Edits to a nanobody designed against RNA polymerase subunit sigma-70

Target, RNA polymerase subunit sigma-70 from Bacteroidota: MSEADSKIIEGCIKGKRHAQNKLYGKYAPLMLGVCLRYAKDKAEAEDILQEGFIKIFMNIKSFRSEGSFEGWMKRIIINTAITHIKQNLKYQYHTDIDEIEETHIVPEESGDDDSVVKIPRSQLMSIIQSLPEGYKMVFNLYVFEQLTHKEIAEILGVSVNTSKSQLSKARKLLSTKIAHLTGNKKIAIEG

Starting nanobody, numbered sequentially: EVQLVESGGGVVQPGGSLRLSCAASGFVFLINGIYWYRQAAGIERELIASILLGVFTSYVDSVKGRFTISRDNSENTMYLQMNSLRAEDTGLYYCAASEELLILRRSASDELYWGQGTLVTVSS

Predicted complex (target, then binder):
Amino acid sequence: MSEADSKIIEGCIKGKRHAQNKLYGKYAPLMLGVCLRYAKDKAEAEDILQEGFIKIFMNIKSFRSEGSFEGWMKRIIINTAITHIKQNLKYQYHTDIDEIEETHIVPEESGDDDSVVKIPRSQLMSIIQSLPEGYKMVFNLYVFEQLTHKEIAEILGVSVNTSKSQLSKARKLLSTKIAHLTGNKKIAIEG
Amino acid sequence: EVQLVESGGGVVQPGGSLRLSCAASGFVFLINGIYWYRQAAGIERELIASILLGVFTSYVDSVKGRFTISRDNSENTMYLQMNSLRAEDTGLYYCAASEELLILRRSASDELYWGQGTLVTVSS
């Protein structure tokens, strides 16, 4: 990406601790944001981040300078998150997969309301973290990683229809939570 | 830096269709909102459609049912399909994007990245 990044990457390839500290310091805040979307809380996100960066340092010699270095690191972080979540789901056995409660959305009036409603990033993160694990996983992969339902189905070992259904349910639950947060501002749902 | 490039504008007759594209590049993983604005001559840009988190759409009443936002995850591109075009749809169409999740109605925010615009002319 940059000449500064190339120098840091070279140091990391040579195993230089100061280069590793610089890489971590530069990218950990961004990658923690990614981890927070997959995790149930900050502590789990930090565990995923640490595991992910260990893998980054162990595999940095494999980076071929084709495509973005940030994208390469993000792929490792996301794969680490998926593996971590799937292992924890296996050990915790029961996730909340009960029927989604009906959304109580205040009827939206058509109008030229010029007000701006901003959802602070921390509140958006908290809402995403609160999703049932299956919904959260499909939502993250589809929305933020921009994978197709076919790709998500392959990664998660589910059918394409299951991936679509999980996304639909995630969207509905998120719409409800966002509506409560914004005091009845409606967000349209598109299938 | 996020860069937005619109395309697909042109001249059509009333009742015709056009599909506008908004191709995003740069730090696109930071984008949580994408918006379409329209600017007729002598009027401020007005929001006509939005897609938040790539999945939540909204439309102003004057285009609802005629315009559709869609997304192509494999191409980092959003589309605005415009059907049943009317003379009042004539204007310069802008794609905009935000890092924060913004629920906008008509006015612009200073947090938006903007494309250059693509001209749509509906005339007989």

All structures and outcomes were computed predictions, and none was confirmed by experiment.

Trial 1 made V55I+S58G in the binder's CDR2. V55 lay against target Y142 and R171, while S58 only grazed target A188. The edits yielded a binder predicted to grip more firmly than the starting design, and both were kept. I55 also reached target F139 and L167, whereas G58 remained peripheral. The extra carbon probably filled this helical pocket better, although neither edit was tested alone.

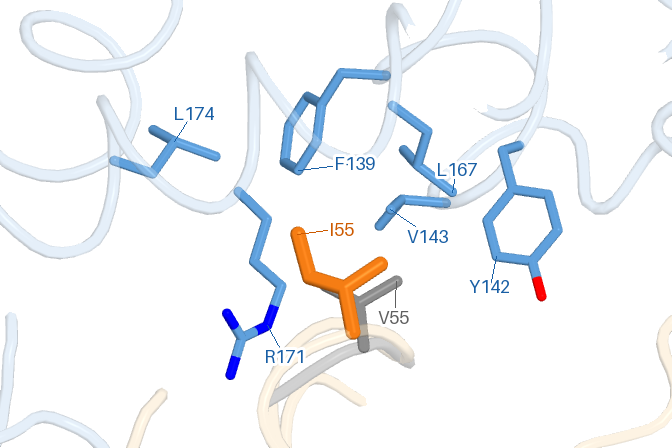
V55I beside target F139, Y142, L167 and R171, with the old side chain gray, the new one orange and target residues blue. Only one of the repeated predictions is pictured each time, with dashes for its possible hydrogen bonds; only those that persist from model to model count as bonds in the text.

Trial 2 combined I55T+L101W, changing that pocket residue and a CDR3 leucine whose backbone paired with target I119. Predicted binding trailed far behind that of the best design so far. No reliable complex emerged, so a polar threonine in a largely nonpolar pocket and an oversized tryptophan both remained possible causes.

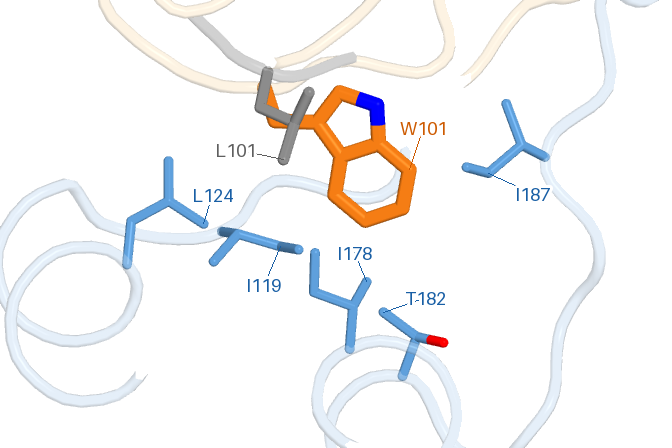
L101W with target I119, L124, I178 and I187.

Trial 3 tested I55Y+R106Y. I55 occupied the pocket, and R106 in CDR3 formed a salt bridge with target D112 and contacted D114. The pair was notable for severely impairing modelled binding. The binder could not be placed with confidence; tyrosine may have been too large for the pocket.

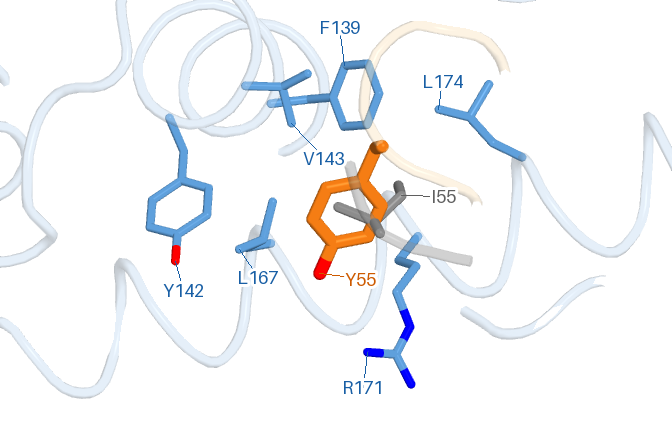
I55Y among target F139, Y142, L167 and R171.

Trial 4 introduced S50G+R106E, replacing a CDR2 serine that skimmed target A188 and I189 and the arginine beside target D112 and D114. With these edits, the binder was expected to fall far short of the best design so far. G50 had no stable contact, and E106 left the aspartates for target V116, plausibly through charge repulsion. Glycine may also have loosened CDR2.

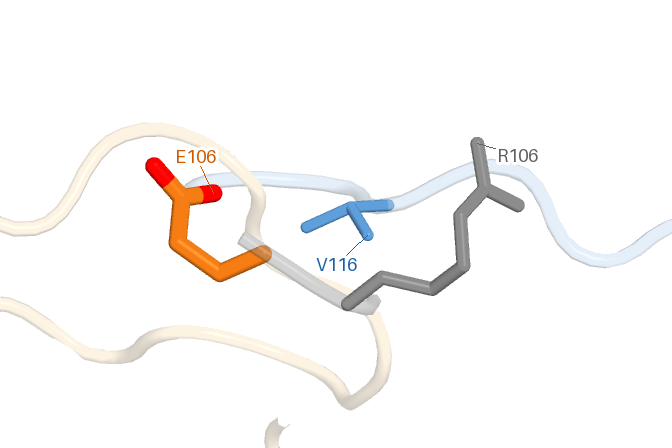
R106E near target V116, with the old binder superimposed on the new pose.

Trial 5 made V28T+F29Y in CDR1, where V28 brushed target Q146 and F29 had no lasting contact. The edits reinforced the predicted interaction and were carried forward. T28 stayed free of the target and Y29 only grazed target R121, so their own contacts explained little. The benefit may have been indirect, since binder L30 now rested on target F144.

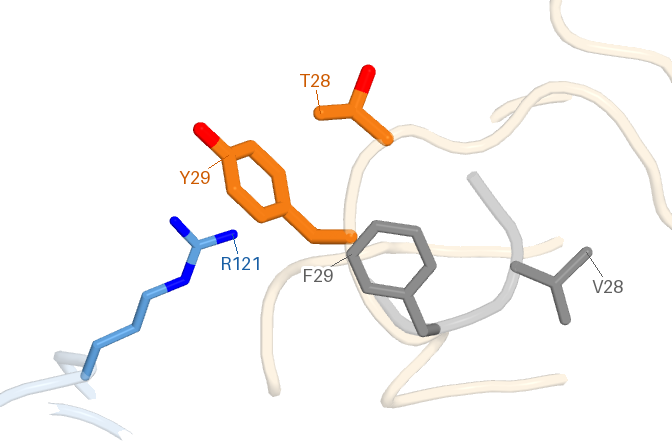
V28T+F29Y near target R121, with the old binder superimposed on the new pose.

Trial 6 shortened two side chains with I55V+I103V. I55 filled the pocket, while I103 in CDR3 lay against target V117, I119 and I187. The resulting binder was predicted to hold far less firmly than the best design so far. V55 retained only target V143 and R171, and V103 only its backbone pairing with target V117, suggesting a costly loss of nonpolar contact.

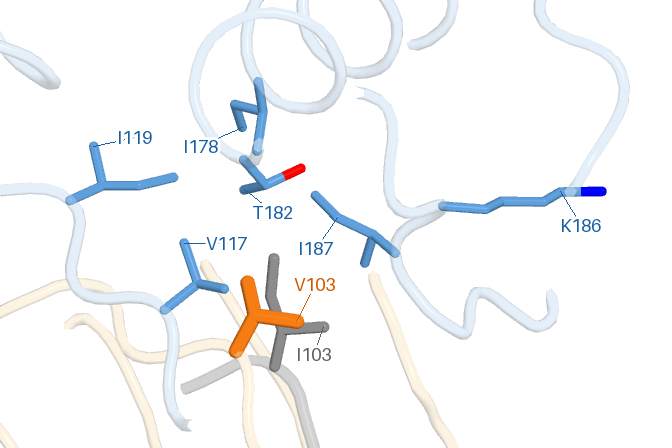
I103V beside target V117, I119 and I187.

Trial 7 applied L30S+N32L+I103V+R106S. L30 touched target F144, which N32 scarcely reached; I103 paired with target V117, and R106 hydrogen-bonded to target D112 and D114. Computed binding surpassed that of the best design so far, and all four edits were kept. S30 and L32 both met target F144, V103 held target V117 and I187, and binder R105 gained backbone pairing with target S115. Leucine against an aromatic ring and longer strand pairing were plausible contributors. Neither I103 nor R106 appeared essential.

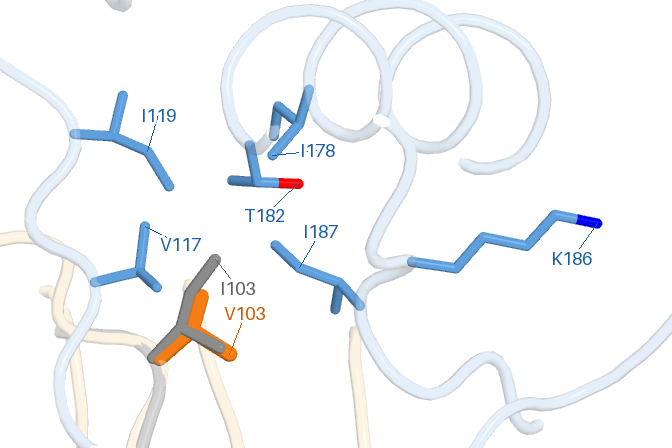
I103V with target V117, I119, I178 and I187.

Trial 8 tested S107G+E111N in CDR3. S107 hydrogen-bonded to target S115, and E111 formed a salt bridge with target K118. The pair was informative because it left predicted binding about the same, and it was not adopted. Both contacts disappeared, suggesting that they added little, as is common where water competes for polar groups.

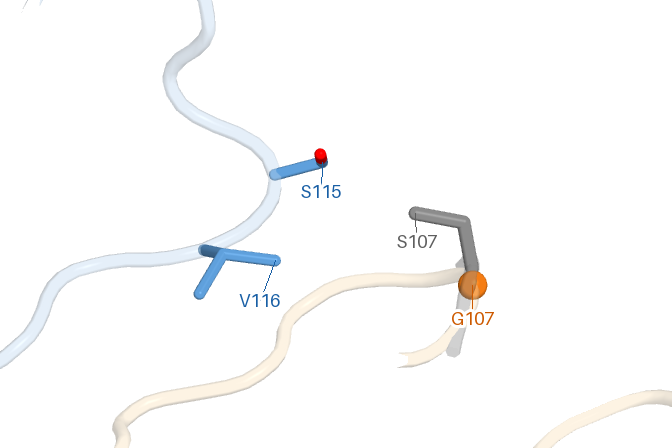
S107G beside target S115 and V116.

Trial 9 made G54F+F56D in CDR2. G54 lay at the edge of target Y142, and F56 covered target R171, L174, S175 and I187. With these edits included, the binder was expected to underperform the best design so far. F54 merely brushed target V143, while D56 hydrogen-bonded to target S175 and formed a salt bridge with K186. These polar bonds apparently did not make up for the ring's broad contact.

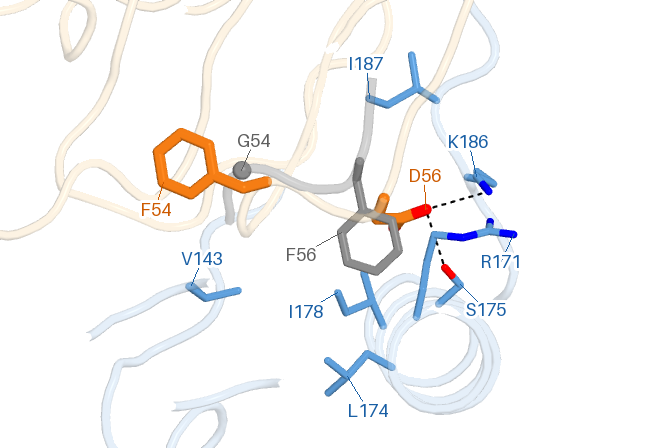
G54F+F56D with target V143, S175, K186 and I187.

Trial 10 introduced I55W+T57N, altering the pocket isoleucine and a threonine that grazed target A188. The edits badly undermined the modelled interaction. N57 made no stable contact, and W55 reached target V143 and L174 but lost Y142 and L167. Binder framework residue R71 also lost its hydrogen bonds to the target backbone, so the bulky ring may have displaced neighboring contacts.

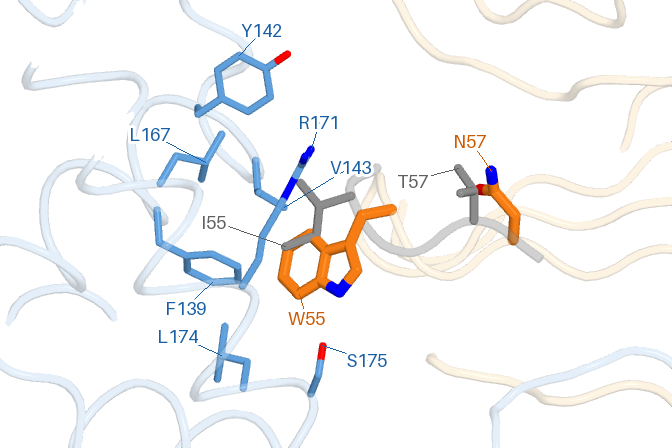
I55W+T57N among target F139, Y142, V143, R171 and L174.

Trial 11 combined L53G+G54Y. L53 rested on target L124, and G54 was marginally in contact with target Y142. This yielded a binder with a far weaker predicted grip than the best design so far. No dependable pose was available to explain it, though losing the leucine or crowding the loop at the glycine could have contributed.

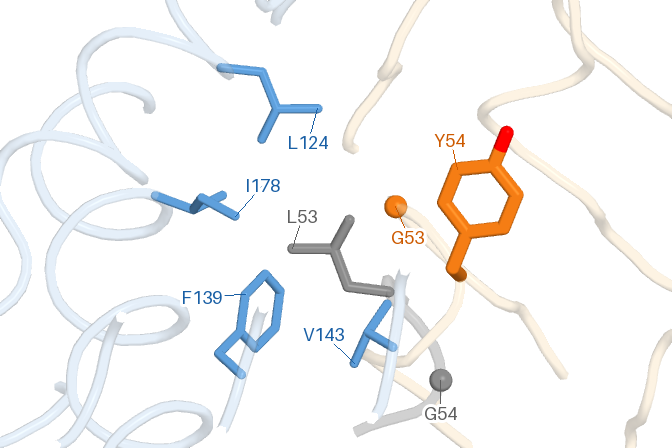
L53G+G54Y with target L124, F139, V143 and I178.

Trial 12 applied L32W+I55W+V103T+S107E, whose original residues contacted target F144, the pocket, V117 and S115, respectively. Predicted binding trailed that of the best design so far. The binder adopted a different pose, with W32 spread over target R121, L124, M125, I128 and F144, and W55 hydrogen-bonded to target S175. T103 lost the backbone pairing and E107 had no steady partner. The new aromatic contacts seemingly failed to compensate for the disrupted arrangement.

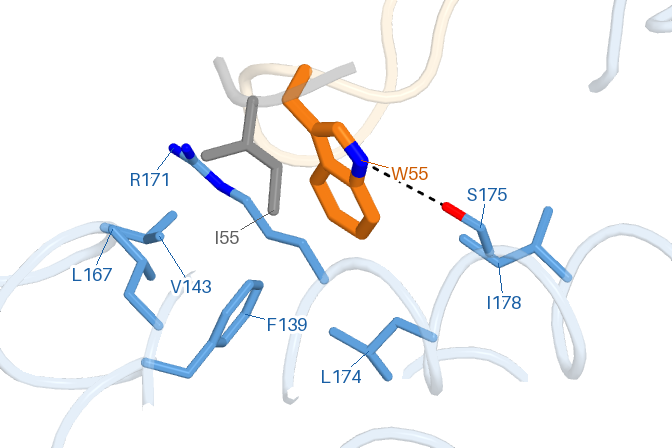
I55W beside target F139, R171, L174 and S175.

Trial 13 tested S30L+I55V+R105G+S106R. S30 touched target F144, I55 filled the pocket, and R105 paired with target S115, which S106 only brushed. The set was of interest because it impaired computed binding. L30 added target Q146, but V55 lost target F139, binder L32 left target F144, and G105 and R106 made only glancing contacts. Poorer pocket filling and a more flexible, unpaired glycine were likely factors.

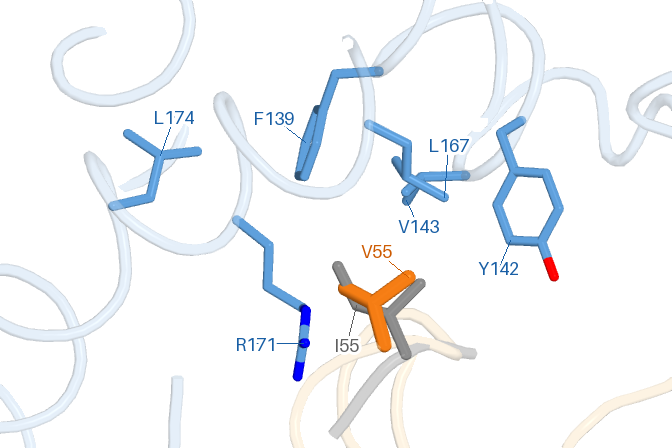
I55V among target F139, Y142, L167 and R171.

Trial 14 made F56G+S107G, removing the ring that lay on target R171, L174, S175 and I187 and the serine bonded to target S115. Carrying these edits, the binder was predicted to perform far below the best design so far. Neither glycine held a contact, and binder R71 lost its bonds to the target backbone. Because S107G had been tolerated in trial 8, the missing ring was the likelier cause.

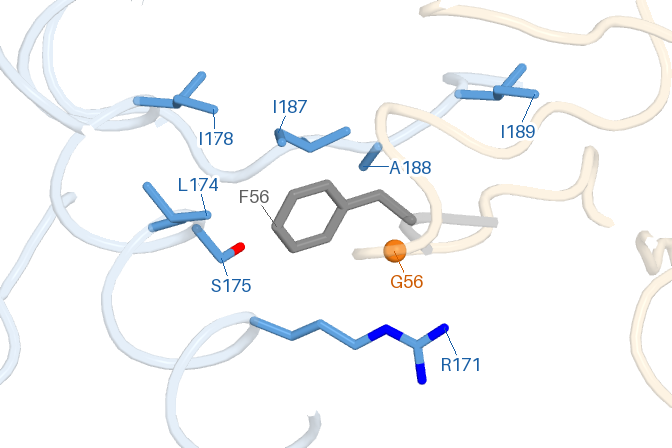
F56G with target R171, L174, S175 and I187.

Trial 15 introduced V103Y+R105T. V103 and R105 paired with the backbone of target V117 and S115 and leaned on target I187 and K185, respectively. The edits weakened the predicted interaction. Both backbone pairings survived, but T105 lost target K185, Y103 shifted to target A188, and binder L52 and F56 also lost target I187. Tyrosine may have disrupted the nonpolar cluster around that residue.

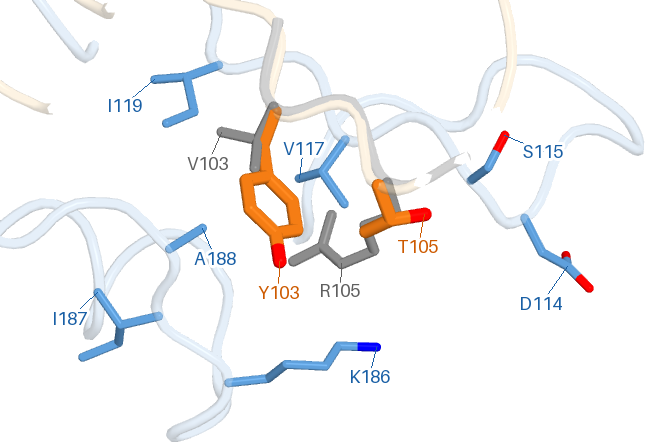
V103Y+R105T beside target S115, V117, I187 and A188.

The best design overall came from trial 7 and carried V28T+F29Y+L30S+N32L+V55I+S58G+I103V+R106S. It was predicted to bind far better than the starting design, with a confidently modelled interface.

Its sequence was: EVQLVESGGGVVQPGGSLRLSCAASGFTYSILGIYWYRQAAGIERELIASILLGIFTGYVDSVKGRFTISRDNSENTMYLQMNSLRAEDTGLYYCAASEELLVLRSSASDELYWGQGTLVTVSS

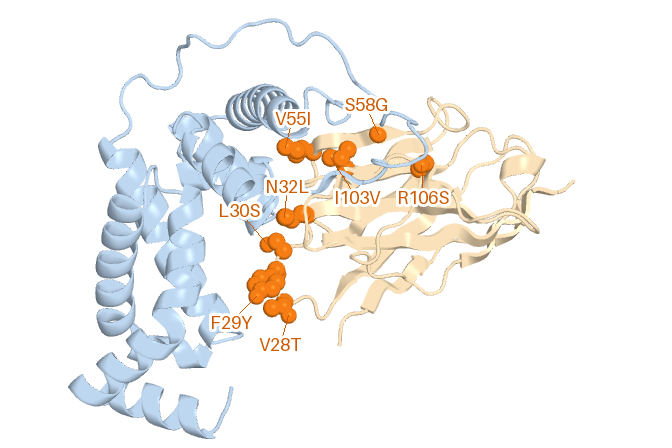
The whole final complex, with the target pale blue, the binder pale orange and side chains that differ from the start as orange spheres.

Overall, the predictions favored closely fitting nonpolar side chains in CDR2: isoleucine at binder position 55, in the pocket of target F139, Y142, L167 and R171, and phenylalanine at 56, against target L174, S175 and I187. The preferred design also placed leucines at 32, 52 and 53 on target F144, I187 and L124, respectively. Its CDR3 positions 101, 103 and 105 paired as a strand with target I119, V117 and S115, with a compact aliphatic residue suiting 103, while framework R71 and N73 hydrogen-bonded to the target backbone around Y142.

The predictions disfavored variants with smaller, polar or aromatic residues at binder position 55, no ring at 56, added aromatic bulk at 54, 101 or 103, or a negative charge at 106, although each of these came with other edits. The polar contacts of binder S107 and E111 appeared dispensable.